Interviewer: The target is a PIN domain protein from Verrucomicrobiota: MSAGLIIDTGPIVALLNRADTWHEWTVERLTQSSPPLITCEAVLSEAFFILSSVRCGTERLSDAIRSGAILCRFDLAAQTAPVCGLLTKYADVPMSLADACLVRMSELNPGLPILTLDSDFRVYRRNGRQVIPAVLP

The starting nanobody is: QVQLVESGGGLVQPGGSLRLSCAASGFLLGFEPMIWVRQAPGKGPEWIAYISPVISMIRDDSTKGRFTISRDNAKNTLYLQMTSLKPEDTALYYCARADYPTYQIDYRGPGTQVTVSS

Modelled complex:
């Protein structure tokens, strides 16, 4: 069974900040999905930074990680060559490290869509030229 | 749009068991702290059980090991399993969403009545 979802910074922040414009959209999309929610350290670093200005934001993200509700399932050290290749290919967008890691995660987990608020995922391709399965508002 | 709807209450004889359910909508239970609270006639509210993403707690001084809290995140439903019920457990039972990291309630359901009598 292909269960799970790759989750980007925007939806993590929207989920954990009830005042976010995209909070209700993100909640509804996630109630239609099956666990797990997987992501990478680069996304988590961005999310922690943004949530540091949100009431209880970093505690909520920490608890989601500790409970397994959000899983970090990416080994950048093992994926350096393809990630750096993506950063070079998309330098003009520009592509963040988090985006490059998420595209690589989509390549490693072909049945899992990426949940994102970032329309650049309509531009990025996986495996050279393939459209990335993505859920955007 | 937050809604909490309790069910599973009713009349039960002493020594019986009930499982209360709390169906949530408008938020994800797996990301929020939740509480079961009861209120007997003429008494103030009494918290019974707490669950957060990382821990759960039962208030042992009043439940004496007879109650268990759990959640099913796939169904977005919170449970309170009650066993060995006693007349003093008679109360309105409701679930509530608590604010992080305090027990301050920001939304509660209407509750389900539990009545334990011969």
């Amino acid at each position: 069974m292909s269960a799970g979802l790759i989750i980007d910074t925007g939806p993590i922040v929207a989920l954990l900040n009830r005042a976010d414009t995209w909070h209700e959209w993100t909640v509804e999309r996630l109630t239609q999905s099956s666990p797990p929610l997987i992501t990478c350290e680069a996304v988590l670093s961005e999310a922690f930074f943004i949530l540091s200005s949100v009431r209880c934001g970093t505690e909520r993200l920490s608890d989601a990680i500790r409970s397994g509700a959000i899983l970090c399932r990416f080994d950048l050290a093992a994926q350096t060559a393809p990630v750096c290749g993506l950063l070079t290919k998309y330098a003009d967008v520009p592509m963040s490290l988090a985006d490059a890691c998420l595209v690589r995660m989509s390549e490693l987990n072909p049945g899992l869509p990426i949940l994102t608020l970032d329309s650049d995922f309509r531009v990025y391709r996986r495996n050279g030229r393939q459209v990335i399965p993505a859920v955007l508002p | 749009q937050v809604q909490l709807v309790e069910s599973g209450g009713g009349l039960v004889q002493p020594g019986g068991s009930l499982r209360l359910s709390c169906a949530a909508s408008g938020f994800l239970l797996g990301f929020e702290p939740m509480i079961w609270v009861r209120q007997a006639p003429g008494k103030g509210p009494e918290w019974i059980a707490y669950i957060s993403p990382v821990i759960s707690m039962i208030r042992d001084d009043s439940t004496k090991g007879r109650f268990t809290i759990s959640r099913d995140n796939a169904k977005n439903t919170l449970y309170l399993q009650m066993t060995s019920l006693k007349p003093e457990d008679t109360a309105l039972y409701y679930c509530a969403r608590a604010d992080y990291p305090t027990y301050q309630i920001d939304y509660r359901g209407p509750g389900t009545q539990v009545t334990v009598s011969s």

All structures and binding effects here come from computation rather than measurement.

Numbering each chain sequentially, what do the binder mutations F27L, P33I and Q104E do?

Designer: Computed binding goes up, and all three carry forward. In CDR1, Leu27 grazes target Val27, as phenylalanine does, and also Thr31. Positions 33 and 104 make no lasting contact before or after, while binder Phe31 gains a backbone hydrogen bond to target Arg60. No single mutation can take the credit.

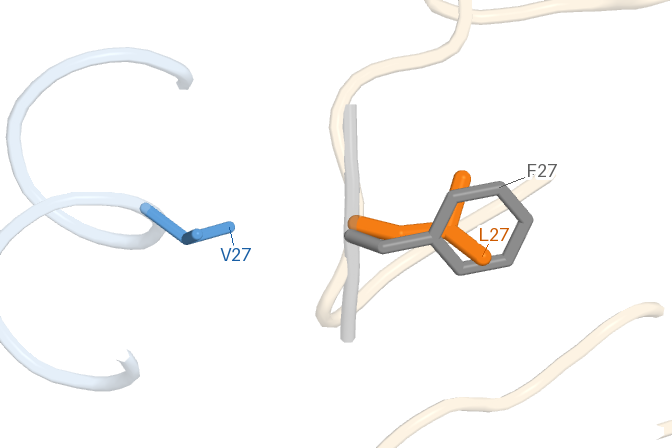
F27L beside target Val27, with the old side chain gray, the new one orange and the target blue. Each close-up shows one of several predicted models, with close polar atoms joined by dashes; the text counts only contacts that most of the models share.

Interviewer: What about adding G30L, F31V and Y100W?

Designer: That candidate sends computed binding down and is dropped. Leu30 reaches target Ala69, but Val31 gives up phenylalanine's contacts with Ala64, Ala69 and Ile70, keeping Leu15 and adding Leu16. In CDR3, Trp100 trades tyrosine's hydrogen bond to target Asp63 for a backbone one to Arg55. Either loss could contribute.

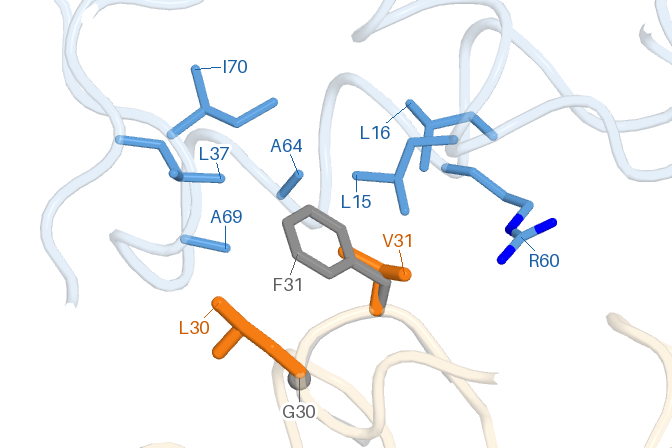
F31V and G30L among target Leu15, Leu16, Ala64, Ala69 and Ile70.

Interviewer: And F31I, E32D and P53Q together?

Designer: Computed binding goes down sharply. In the best design so far, Phe31 covers a hydrophobic patch, Glu32 forms salt bridges with target Arg18 and Arg60, and Pro53 in CDR2 rests against Asp63. This candidate has no reliable placement, so I cannot say which contacts fail.

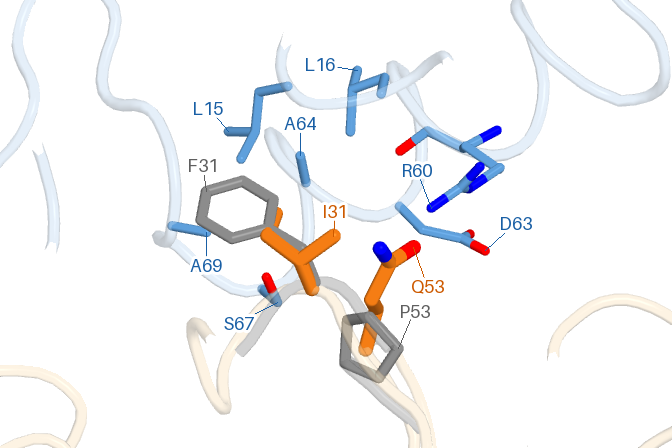
F31I and P53Q with target Leu15, Arg60, Asp63 and Ala64.

Interviewer: How does D106E fare?

Designer: Computed binding goes up, making this the best design so far. Both acids at this CDR3 position form a salt bridge with target Arg18. Glutamate's extra methylene may let the charges meet with less strain.

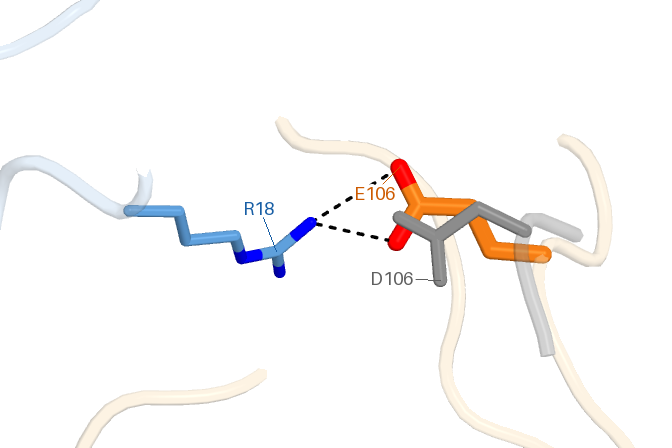
D106E beside target Arg18.

Interviewer: On that background, what about L27F, G30M and S56P?

Designer: They bring computed binding down, so none stays. Phe27 loses the light touch on target Thr31, Met30 gains contact with Ala69, and position 56 in CDR2 still has no stable partner. Binder Arg97 also stops leaning on target Arg18.

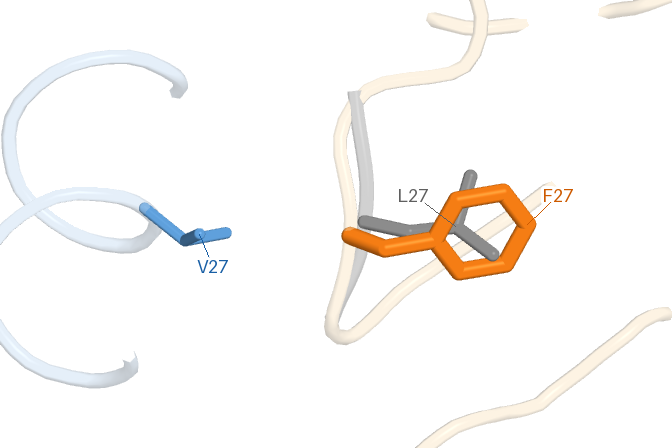
L27F near target Val27.

Interviewer: And L27F alone?

Designer: Computed binding is about level, and Leu27 stays. The same contacts with target Thr31 and Arg18 disappear, which suggests that the previous decline involves G30M, S56P or both.

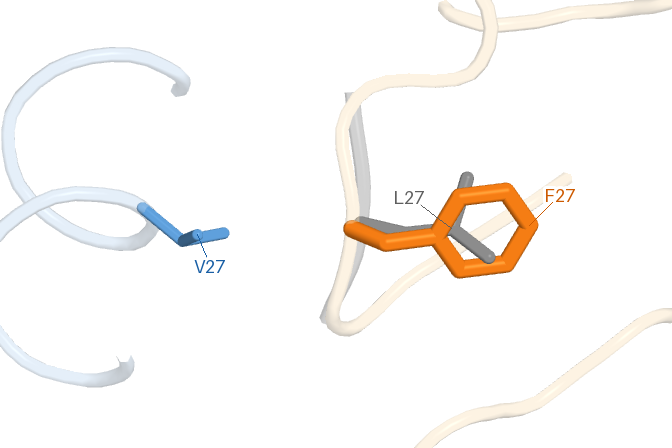
The single mutation L27F with target Val27.

Interviewer: What does P53H do?

Designer: It drives computed binding far down. Proline sits against target Asp63, whereas the histidine candidate cannot be placed with confidence. The site may need proline's compactness or its restraint on the loop backbone.

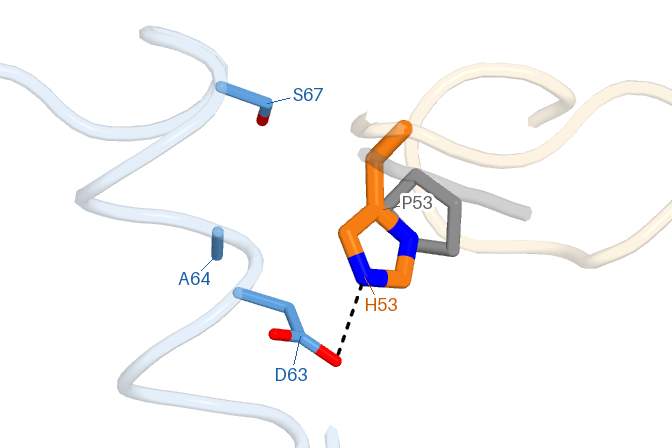
P53H with target Asp63, Ala64 and Ser67.

Interviewer: What does P101G do?

Designer: Computed binding goes up by a large margin, and Gly101 joins the best design so far. Proline lies against target Cys56, while glycine only brushes Arg55 and Cys56. Those contacts don't explain the gain; perhaps removing the rigid ring lets CDR3 settle more comfortably.

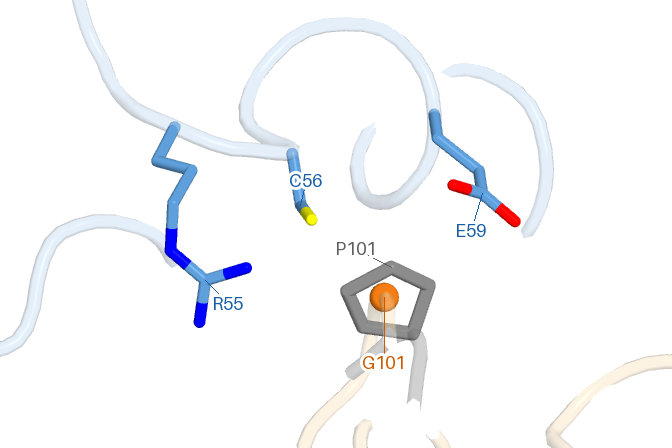
P101G near target Arg55, Cys56 and Glu59.

Interviewer: From there, how about L27W?

Designer: Computed binding goes down, so leucine remains. Both side chains only skim target Val27, so the larger ring adds no partner. Binder Arg97 loses its packing against target Arg18, but that also happens with the neutral L27F, leaving the cause unclear.

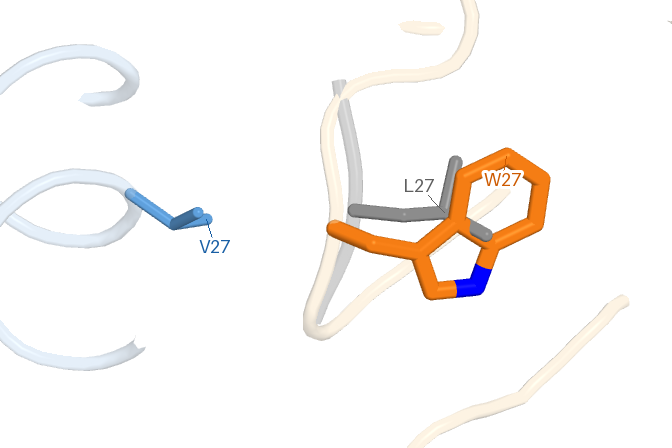
L27W beside target Val27.

Interviewer: What happens with Y100W by itself?

Designer: Down goes computed binding. Tyrosine nestles against target Cys56, Glu59, Arg60 and Asp63, and hydrogen-bonds to Asp63. Tryptophan is still aromatic but lacks the hydroxyl, and loses both that bond and the Glu59 contact, which plausibly accounts for the cost.

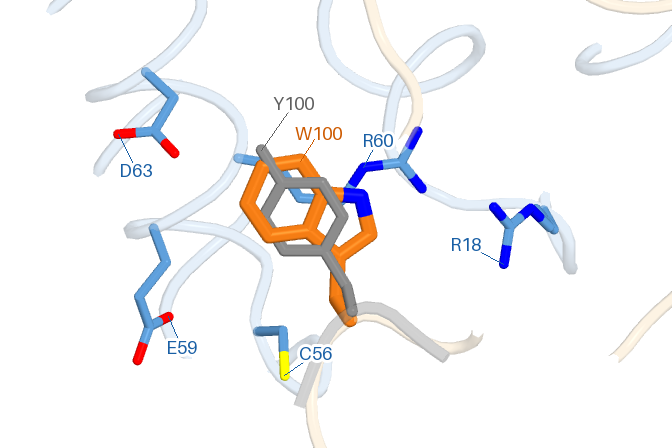
Y100W among target Cys56, Glu59, Arg60 and Asp63.

Interviewer: And Y100M?

Designer: Here computed binding goes down steeply. Methionine still reaches target Cys56, Glu59 and Arg60, but loses Asp63 altogether. A flexible, nonpolar chain seems a poor substitute for a flat ring with a polar tip.

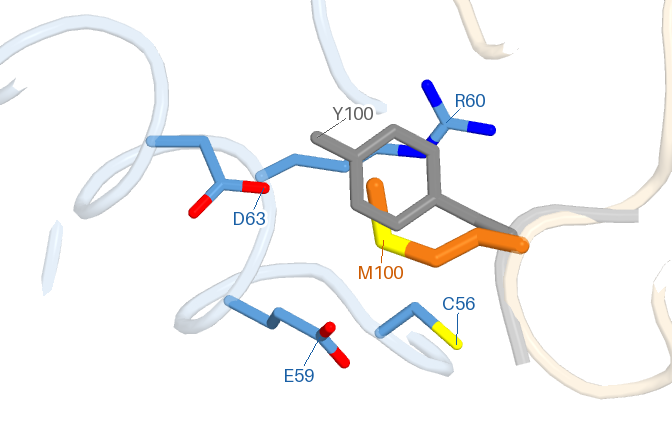
Y100M with target Cys56, Glu59, Arg60 and Asp63.

Interviewer: What about F31E, in CDR1?

Designer: Computed binding goes a long way down. Phenylalanine fits against target Leu15, Ala64, Ala69 and Ile70, while the glutamate candidate has no trustworthy pose. Burying a charge among those nonpolar side chains would probably be costly.

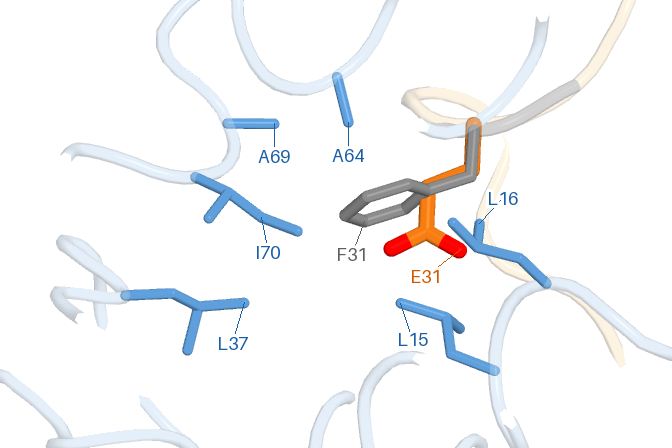
F31E laid onto the earlier design's pose, with target Leu15, Ala64, Ala69 and Ile70.

Interviewer: How do E32W, P53Y and V54S fare together?

Designer: They take computed binding down heavily, and the placement becomes uncertain. Tryptophan cannot replace Glu32's salt bridges, tyrosine may crowd target Asp63, and serine offers less surface than valine to Asp63, Arg66 and Ser67. Their individual effects can't be separated.

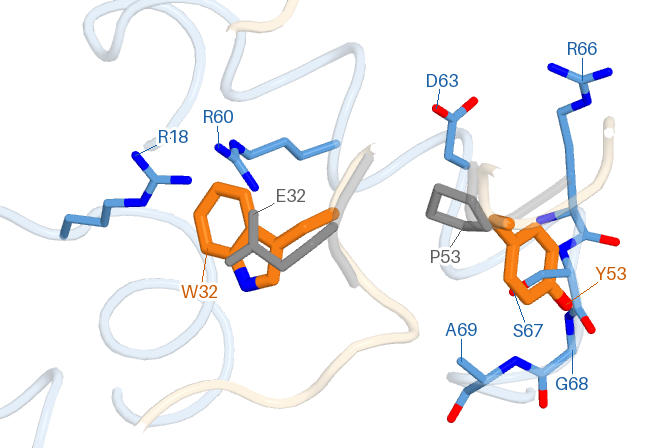
P53Y and E32W laid onto the earlier design's pose, with target Arg18, Arg60, Asp63 and Ser67.

Interviewer: What comes of G101R?

Designer: Computed binding is essentially unchanged, so glycine stays. Arginine makes fuller contact with target Cys56 and a salt bridge with Glu59, but sits near the like charge of Arg55. These effects may cancel. Since such a large residue is tolerated, the earlier gain probably reflects losing proline more than becoming small.

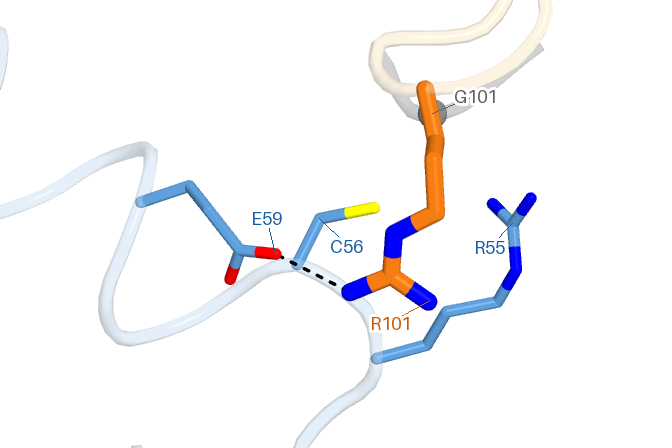
G101R among target Arg55, Cys56 and Glu59.

Interviewer: And Y100H?

Designer: Computed binding goes down greatly, and tyrosine is kept. Histidine still touches target Cys56 and Arg60 but loses Glu59 and Asp63, including the hydrogen bond. Its shorter ring probably cannot reach as far as tyrosine's hydroxyl.

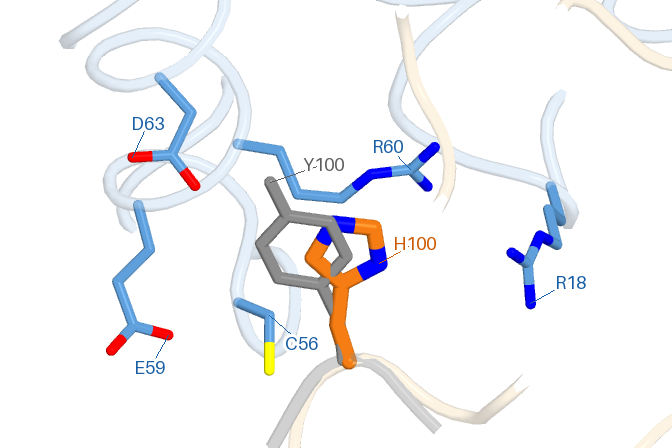
Y100H near target Cys56, Glu59, Arg60 and Asp63.

Interviewer: Which design is best overall?

Designer: The one carrying F27L, P33I, P101G, Q104E and D106E, with a confidently predicted interface and computed binding far above the start. Its sequence is: QVQLVESGGGLVQPGGSLRLSCAASGLLLGFEIMIWVRQAPGKGPEWIAYISPVISMIRDDSTKGRFTISRDNAKNTLYLQMTSLKPEDTALYYCARADYGTYEIEYRGPGTQVTVSS

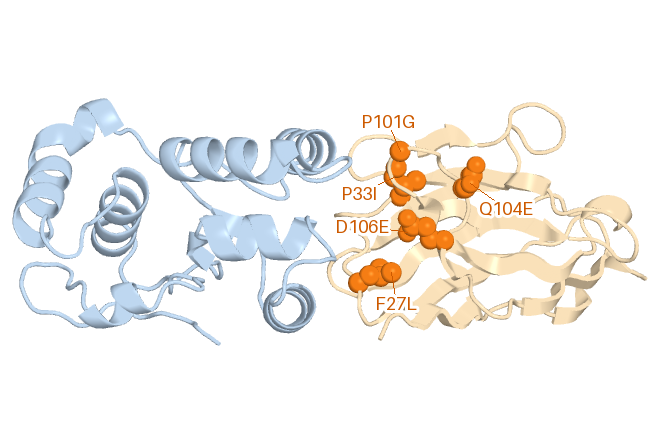
The whole final complex, with the target pale blue, the binder pale orange and side chains that differ from the start as orange spheres.

Interviewer: What does this target want from a binder?

Designer: The predictions favor two aromatic anchors: binder Phe31 on the hydrophobic patch of target Leu15, Ala64, Ala69 and Ile70, and binder Tyr100 along the helix bearing Glu59, Arg60 and Asp63, with a hydrogen bond to Asp63.

Around them, they favor acids facing the target's arginines: Glu32 for Arg18 and Arg60, Asp99 for Arg55, and glutamate over aspartate at 106 for Arg18. Compact Pro53 and Val54 cover target Asp63, and binder Leu28 rests on target Leu30 and Thr31, though Leu28 and Asp99 are never varied. Position 101 accepts glycine or arginine.

On the binder, the predictions argue against proline at 101, an acid at 31, histidine at 53, tryptophan at 27, and replacing Tyr100, even with tryptophan or histidine.